The target is a Phage-Barnase-EndoU-ColicinE5/D-RelE-like nuclease 3 domain-containing protein from Rhodobacterales, possibly represented here by a single domain.

Target sequence: MVRKFKFIDLYPGAAPVEAIYATLGIEMDAGNVKCSAPALSHAAKRHPDDVSVILPHLSDIISHPLYMGDDFRNPGKIELVGKIAGRTGAALVAVTVVLNANDGHYHVCSMYLITQSELDKKRDKGILKVTRI

The binder is an antibody Fv with the starting sequences: VH: DVQLQESGPSLVKPSQTLSLTCSVTGDSITSLAWSWIRKFPGNRLEYMGYVASSGSAYYNPSLKSRISITRDTSKNQYYLDLNSVTTEDTATYYCANRRLPYWGQGTLVTVSA VL: DIVLTQSPATLSVTPGNSVSLSCRASQSVNVLLHWYQQKSHESPRLLIKFISESVSGIPSRFSGSGSGTDFTLSINSVETEDFGMYFCQQSSGQLTTFGGGTKLEIK

Backbone model:
């Protein structure tokens, strides 16, 4: 994927709407997630080394996040967090909670790596909850 | 905050169609799925069905031949139509989000000759 | 369809005593079981969500427990304002279902 001349749109699968509802109390309709080429390009500019590490695991992080949280500073988004085998810390993928009216998908807004210390802080503050289900 | 308000007739004659409106404020009706629920005089609650954010509707099997749930996104309203009513359809009707807990205040509909 | 069976249908209690209300599901609903109170002429009021989670504005005397198919709402030291109907609700299925209710009344 990242070995191409340009990013292309990715479709990592269905949003984990049952887990989001059970964990965060946020109701979402069934729907698929899109990670657009512009979103990938934006993430690569802000976090140059992170995208290539996250992309092989993107579908797993979205389908089976270990933690999730409501982003109270950015209404309409949630954070899905997963561990990557062989690494400390975690990967964070932010997605929208409303289907896009034009294409009918939930959208990835950002992705980046966080350190174990950052993860522990978010957990201690109750920002991230252990995913139920 | 999302608010839901039922409106429609309080009295309907047997064999007629019961038609109710839910007005939604505080969010677009295309952002969630929306339901109709009724409470019978004996305090039993029945989930009637919902309209998904896609516009598709899903109905309680016991009502599927008589029920229609539709919406008008330009008015931010969704509707219940229940055909061929009998006195057994007398109930308080509530609009709500699909999985709850947002409820309207409820409207009593009496089916009587 | 997921059937919720509540028992007892009516529970008479003297204020100050504690009670437990039962809800049994016909199949597992995982953690997706919620409790409501409904008084005459009012919309149902959410008391407990996701089996045992507190709801803002609800007195701490209300608590929930259980797992999978068997659930309990507990009211420690019933107060006079607690009398009314209590329903369990599952949100696991495509359609929501409700228990038949328990009427809590003064002894």
């Amino acid at each position: 994927m990242v070995r191409k001349f340009k990013f292309i749109d990715l479709y990592p699968g269905a949003a984990p709407v049952e887990a989001i509802y059970a964990t965060l109390g946020i109701e979402m309709d069934a729907g698929n997630v899109k990670c657009s080429a512009p979103a990938l390009s934006h993430a690569a500019k802000r976090h140059p080394d992170d995208v290539s590490v996250i992309l092989p695991h993107l579908s797993d992080i979205i389908s089976h996040p270990l933690y999730m949280g409501d982003d109270f500073r950015n209404p309409g988004k949630i954070e899905l967090v997963g561990k990557i085998a062989g690494r400390t810390g975690a990967a964070l993928v932010a997605v929208t909670v409303v289907l896009n009216a034009n294409d009918g998908h939930y959208h990835v807004c950002s992705m980046y790596l966080i350190t174990q210390s950052e993860l522990d802080k978010k957990r201690d503050k109750g920002i991230l909850k252990v995913t139920r289900i | 905050d999302v608010q839901l308000q039922e409106s429609g007739p309080s009295l309907v004659k047997p064999s007629q169609t019961l038609s109710l409106t839910c007005s939604v404020t505080g969010d677009s009706i295309t952002s969630l799925a929306w339901s109709w629920i009724r409470k019978f005089p004996g305090n039993r609650l029945e989930y009637m069905g919902y309209v998904a954010s896609s516009g598709s509707a899903y109905y309680n099997p016991s009502l599927k031949s008589r029920i229609s749930i539709t919406r008008d996104t330009s008015k931010n309203q969704y509707y219940l139509d229940l055909n061929s009513v009998t006195t057994e359809d007398t109930a308080t009707y509530y609009c709500a989000n699909r999985r709850l807990p947002y409820w309207g205040q409820g409207t009593l509909v009496t089916v009587s000759a | 369809d997921i059937v919720l069976t509540q028992s007892p249908a009516t529970l008479s209690v003297t204020p100050g005593n504690s009670v437990s209300l039962s809800c049994r599901a016909s199949q597992s609903v995982n953690v997706l079981l919620h409790w409501y109170q409904q008084k005459s002429h009012e919309s149902p009021r959410l008391l407990i969500k996701f089996i045992s989670e507190s709801v803002s504005g609800i007195p701490s005397r209300f608590s929930g427990s259980g797992s999978g198919t068997d659930f309990t709402l507990s009211i420690n030291s019933v107060e006079t304002e607690d009398f009314g109907m209590y329903f369990c609700q599952q949100s696991s299925g495509q359609l929501t279902t409700f228990g038949g209710g328990t009427k809590l009344e003064i002894k």

Residues are numbered sequentially along each chain, not by an antibody scheme. Binder residues are labeled heavy or light, and all others belong to the target. The site combines helical residues Val17, Glu18, Tyr21 and Ala22 with loop residues Glu27, Met28, Asp29, Val98, Leu99, Arg132 and Ile133.

All structures and binding effects are model predictions, and experiments might show otherwise. Each design is compared with the template, the best design up to that point.

## Design 1: heavy R98K

Introducing heavy R98K is predicted to lower affinity for the target. Heavy Arg98, in CDR-H3, lies at the fringe of Glu27 and Asp29, and the lysine variant cannot be docked with confidence. Both side chains are positive, so charge alone does not account for the loss. The starting design remains the template.

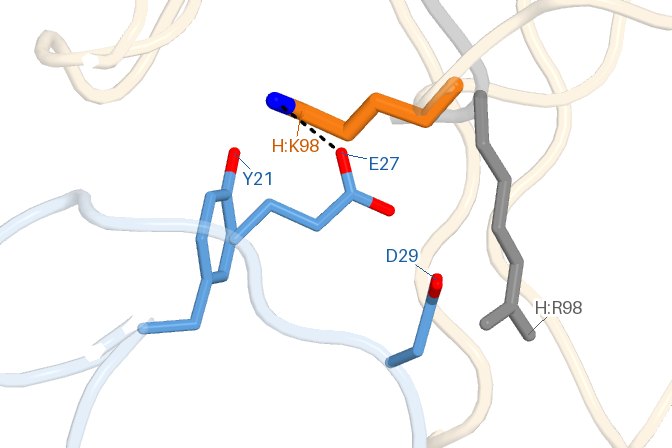
Heavy R98K near Tyr21, Glu27 and Asp29, with the old side chain in gray, the new one in orange and target residues in blue. These views use one predicted model apiece and draw its polar contacts as dashes; the text goes by what most predictions agree on, which may be fewer bonds.

## Design 2: heavy S31H

On this prediction, heavy S31H would make binding stronger. In CDR-H1, the serine only grazes Val98, whereas the histidine rests against it. The larger ring probably covers a nonpolar surface that serine is too short to reach fully. This design becomes the template.

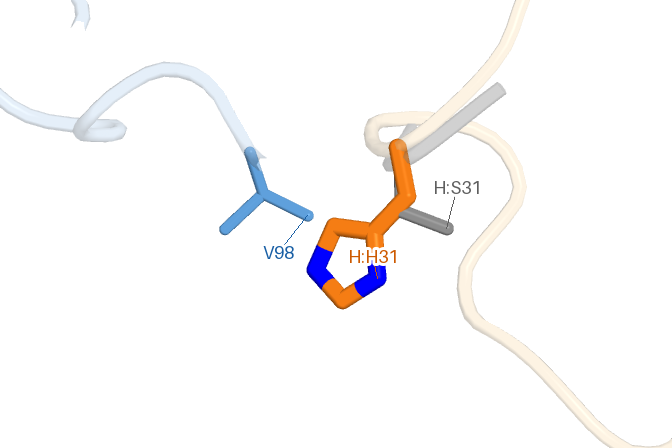
Heavy S31H beside Val98.

## Design 3: heavy R99Y

When heavy R99Y is modeled, the complex is greatly destabilized. Heavy Arg99, in CDR-H3, forms a salt bridge with Glu18 and lies against Tyr21 and Glu27. The variant has no reliable binding mode. Tyrosine offers bulk, but it lacks the positive charge and flexible reach that seem to suit this acidic patch. The substitution is discarded.

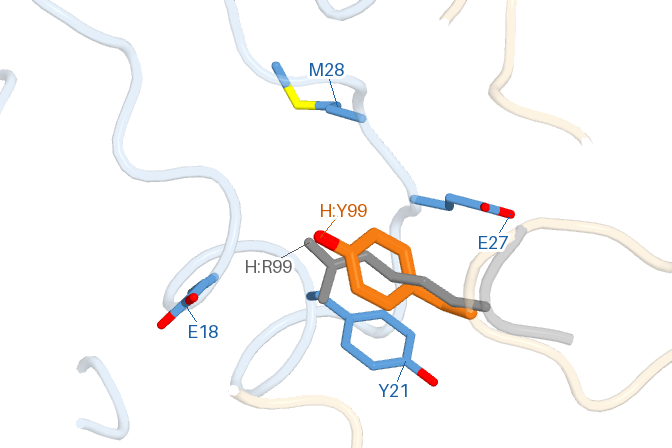
Heavy R99Y among Glu18, Tyr21, Glu27 and Met28.

## Design 4: heavy H31K and light L32W

With heavy H31K and light L32W applied, binding is presumably much reduced. In the template, heavy His31 covers Val98, and light Leu32 in CDR-L1 sits against Tyr21 and Ala22. The variant's placement is uncertain. Lysine may be a poor partner for valine, and tryptophan may crowd the helix, but their effects cannot be separated. Neither is kept.

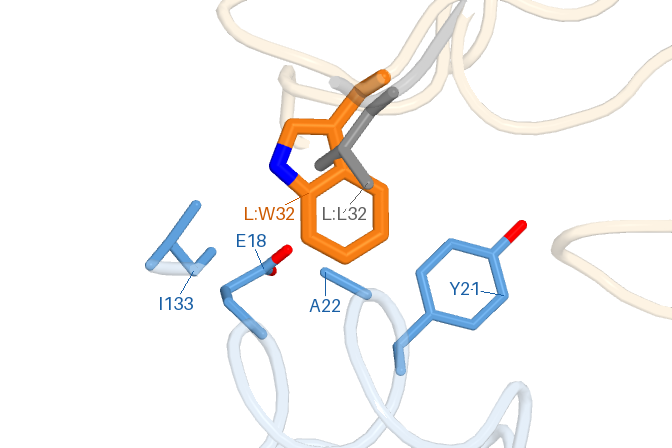
Light L32W, overlaid on the earlier design's pose, with Glu18, Tyr21, Ala22 and Ile133.

## Design 5: heavy A33P

As far as predicted binding goes, heavy A33P is about neutral. The CDR-H1 alanine makes only marginal contact with Glu27 and Asp29. Proline fits more closely against Glu27, and heavy Arg99 gains a salt bridge to that residue. These added contacts bring no clear benefit, and the template keeps alanine.

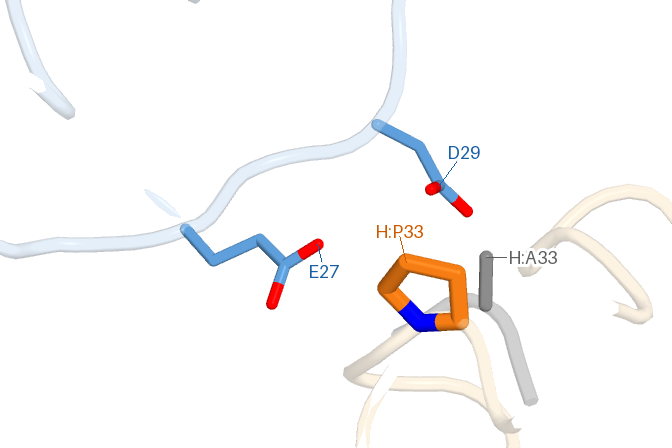
Heavy A33P next to Glu27 and Asp29.

## Design 6: light F50I

The light F50I mutant is expected to bind far less avidly than the template. Light Phe50, in CDR-L2, lies across Tyr21, Ala22 and Gly25, while the isoleucine variant finds no dependable orientation. Isoleucine is also hydrophobic, which suggests that the broad, flat shape of the ring matters here. Phenylalanine is retained.

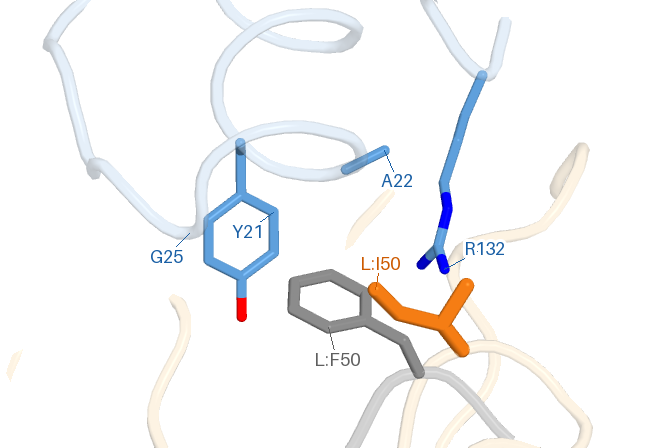
Light F50I with Tyr21, Ala22, Gly25 and Arg132.

## Design 7: heavy R99S

Introducing heavy R99S sharply lowers the predicted affinity. The arginine's pairing with Glu18 and its contacts with Tyr21 and Glu27 give way to an ill-defined complex. A small polar residue thus fares poorly, as the large aromatic one does, consistent with a need for both length and positive charge. The template is unchanged.

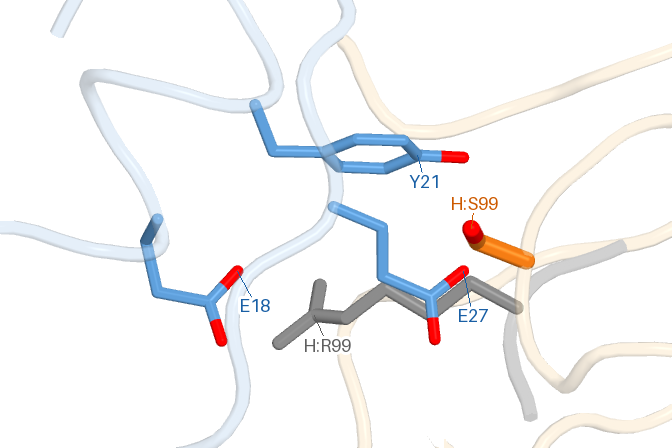
Heavy R99S, superimposed on the earlier design's pose, with Glu18, Tyr21 and Glu27.

## Design 8: heavy L100H

On this prediction, heavy L100H would make binding much weaker. The CDR-H3 leucine only brushes Tyr21 and Glu27, yet the histidine variant cannot be positioned reliably. Such light contacts do not explain the loss, although leucine may help shape the loop that carries heavy Arg99. Leucine stays.

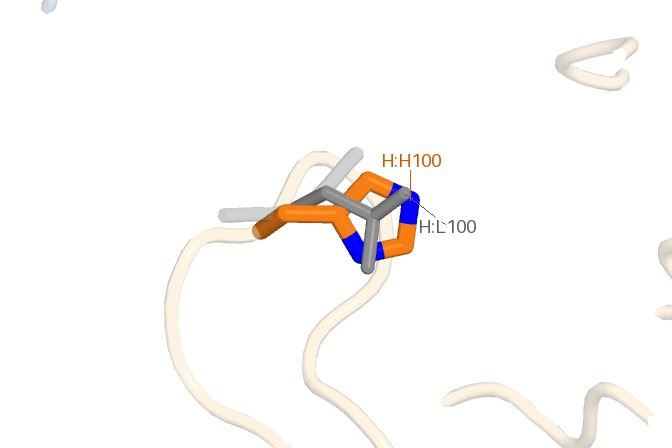
Heavy L100H, with no target residue close enough to be drawn.

## Design 9: heavy H31W and heavy R99H

When heavy H31W and R99H are modeled together, the complex is severely destabilized. The substitutions replace both the histidine against Val98 and the arginine that engages Glu18, Tyr21 and Glu27, and no trustworthy arrangement emerges. Histidine is shorter than arginine and mostly neutral, so the result fits the earlier losses at heavy position 99. The tryptophan may also contribute. Both are dropped.

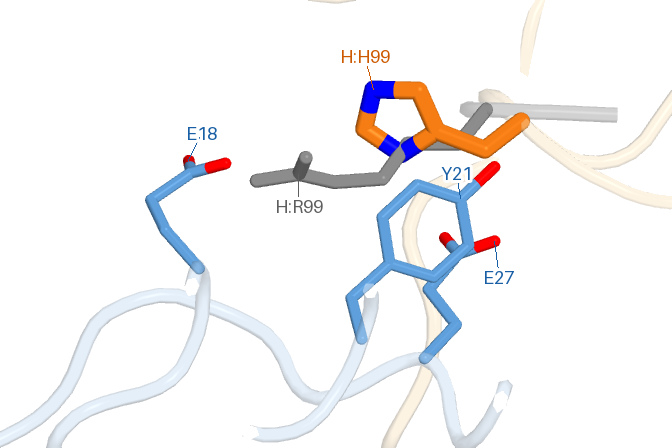
Heavy R99H, placed on the earlier design's pose, with Glu18, Tyr21 and Glu27.

## Design 10: light S91P

With light S91P applied, binding is presumably enhanced. The CDR-L3 serine both touches Tyr21 and hydrogen-bonds to it. Proline keeps the packing but gives up the bond, and light His34 now hydrogen-bonds to Tyr21 instead. A rigid, nonpolar neighbor may seat the tyrosine better while leaving its polar needs to the histidine. This design becomes the template.

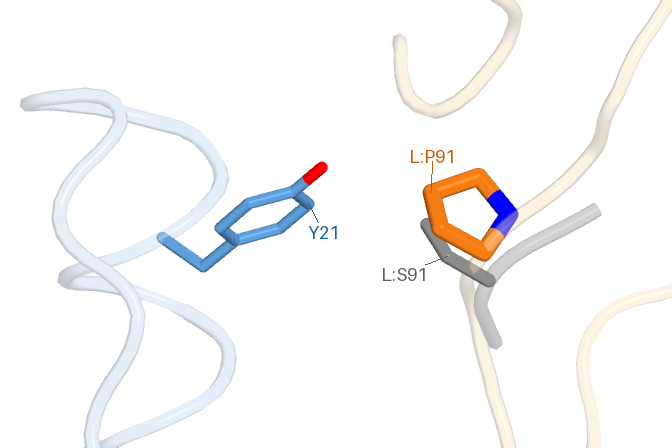
Light S91P beside Tyr21.

## Design 11: heavy N97K and heavy R98K

For predicted binding, the combination of heavy N97K and R98K is beneficial. In the current template, heavy Asn97 hydrogen-bonds to Glu27 and heavy Arg98 forms a salt bridge with Asp29. Afterward, heavy Lys97 lies against Glu27, and heavy Lys98 makes a backbone hydrogen bond to it.

The extra positive charge may suit this acidic loop, although neither lysine forms a salt bridge. R98K alone is unfavorable in the starting design and N97K is not tested alone, so the gain can be assigned only to the pair in this background. Both enter the template.

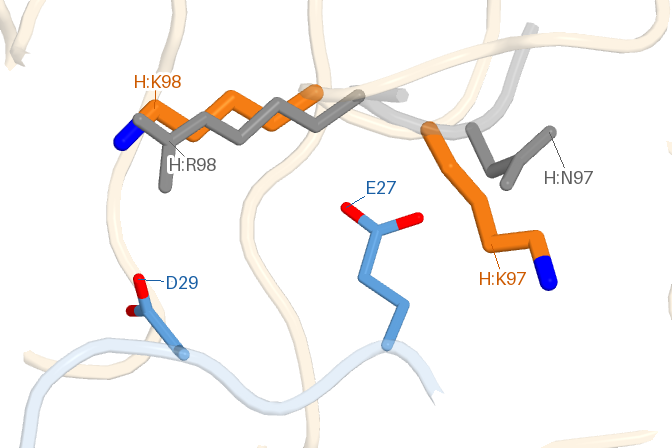
Heavy N97K and R98K with Glu27 and Asp29.

## Design 12: heavy A52R

The heavy A52R mutant should, by prediction, bind much less avidly than the template. At this CDR-H2 position, arginine remains as peripheral to Asp29 as alanine is and makes no salt bridge. Heavy Leu32 gains contact with Met28, but packing is lost between heavy His31 and Val98, heavy Ser53 and Asp29, and heavy Lys97 and Glu27. The bulky side chain appears to disturb the surrounding fit, and alanine is kept.

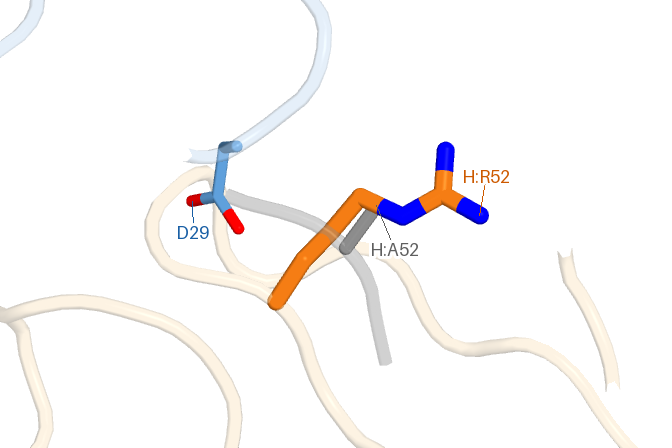
Heavy A52R near Asp29.

## Design 13: light S92N

Introducing light S92N is predicted to lower affinity substantially. At this CDR-L3 position, serine and asparagine alike only skim Glu18, so the contacts leave the drop unexplained. The template retains serine.

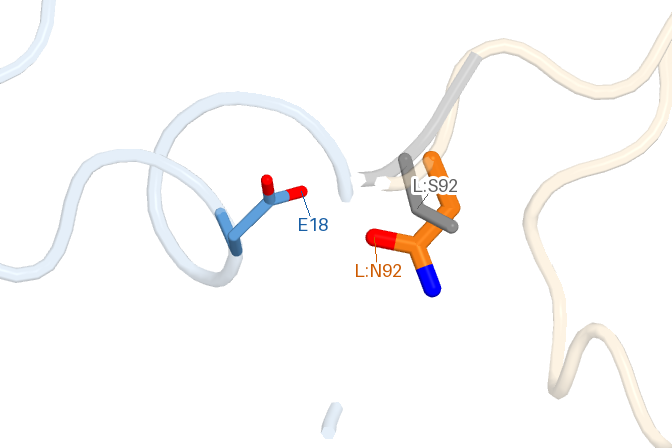
Light S92N near Glu18.

## Design 14: light P91N

On this prediction, light P91N would make binding far weaker. Asparagine trades the proline's packing against Tyr21 for a hydrogen bond, and the bond from light His34 to Tyr21 disappears. Both serine and asparagine bond directly to the tyrosine, and both fare worse than proline. This suggests that the position serves best as a nonpolar support. Proline stays.

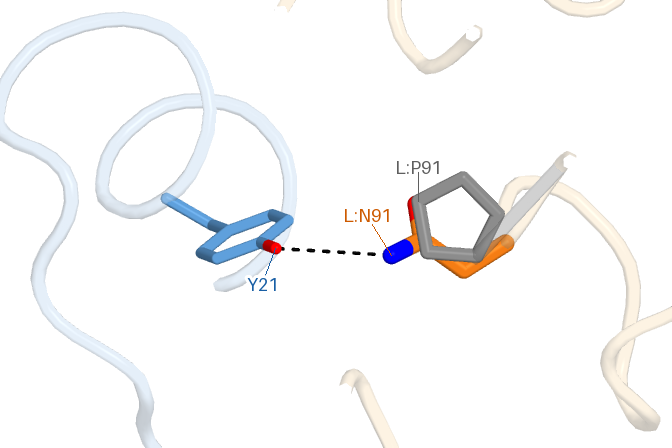
Light P91N beside Tyr21.

## Design 15: light E53H

When light E53H is modeled, the complex is destabilized. The CDR-L2 glutamate forms a salt bridge with Arg132, which histidine replaces with a hydrogen bond. Contact survives, but the loss of the complementary charge probably weakens it. Glutamate is retained.

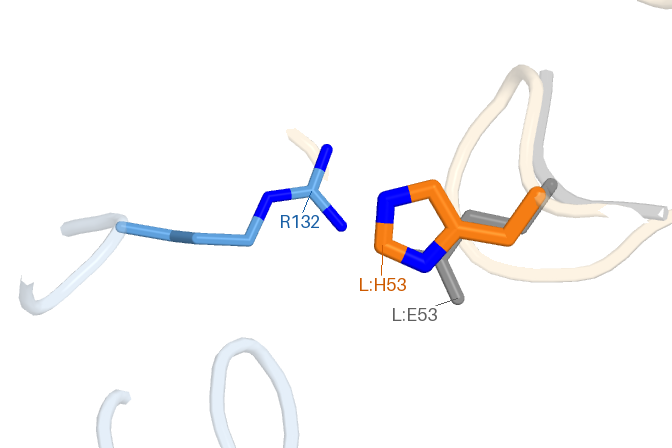
Light E53H next to Arg132.

## Design 16: light F50Q

With light F50Q applied, binding is presumably reduced by a wide margin. Light Phe50 covers Tyr21 and Ala22 in the template, and the glutamine variant has no well-defined placement. Neither a polar nor an aliphatic side chain stands in for the ring, which supports a role for its aromatic surface. The substitution is discarded.

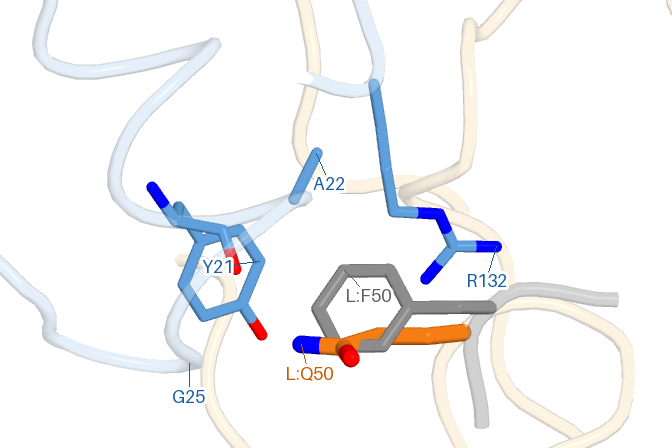
Light F50Q, overlaid on the earlier design's pose, with Tyr21, Ala22, Gly25 and Arg132.

## Final design

The best design overall is design 11, which carries heavy S31H, N97K and R98K and light S91P. It is predicted to bind far better than the starting design, with moderate confidence in the modeled interface.

Final sequences: VH: DVQLQESGPSLVKPSQTLSLTCSVTGDSITHLAWSWIRKFPGNRLEYMGYVASSGSAYYNPSLKSRISITRDTSKNQYYLDLNSVTTEDTATYYCAKKRLPYWGQGTLVTVSA VL: DIVLTQSPATLSVTPGNSVSLSCRASQSVNVLLHWYQQKSHESPRLLIKFISESVSGIPSRFSGSGSGTDFTLSINSVETEDFGMYFCQQPSGQLTTFGGGTKLEIK

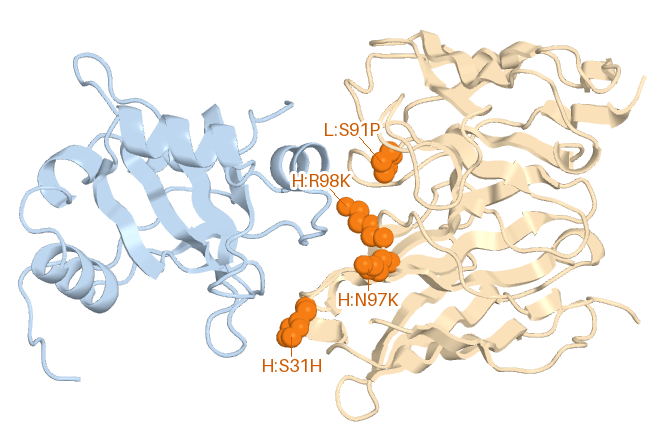
The final complex, with the target in pale blue, the binder in pale orange and side chains that differ from the start as orange spheres.

## What the target favors

Around the helix at Tyr21 and Ala22, the predictions favor close packing from an aromatic light Phe50, an aliphatic light Leu32 and a compact light Pro91, with light His34 hydrogen-bonding to the tyrosine. Nearby, the backbone of light Gly93 bonds to Glu18. Arg132 is best met by an acidic residue, light Glu53, with light Val31 alongside.

At the acidic loop, the predictions favor long, basic side chains in CDR-H3: heavy Lys97 and Lys98 as a pair, and above all heavy Arg99. In the final model this arginine lies against Tyr21 and Glu27 and makes a backbone hydrogen bond to Glu27. Its earlier salt bridge to Glu18 is absent, so that pairing is unlikely to be its whole value. Heavy Leu32 also contacts Glu27, heavy Ser53 hydrogen-bonds to Asp29, and the ring of heavy His31 covers Val98.

The predictions disfavor replacing heavy Arg99 or light Phe50, returning a polar side chain to light position 91, and removing the charge at light position 53. They also caution against arginine at heavy position 52, histidine at heavy position 100 and asparagine at light position 92, where the original residues hardly meet the target yet these substitutions are costly.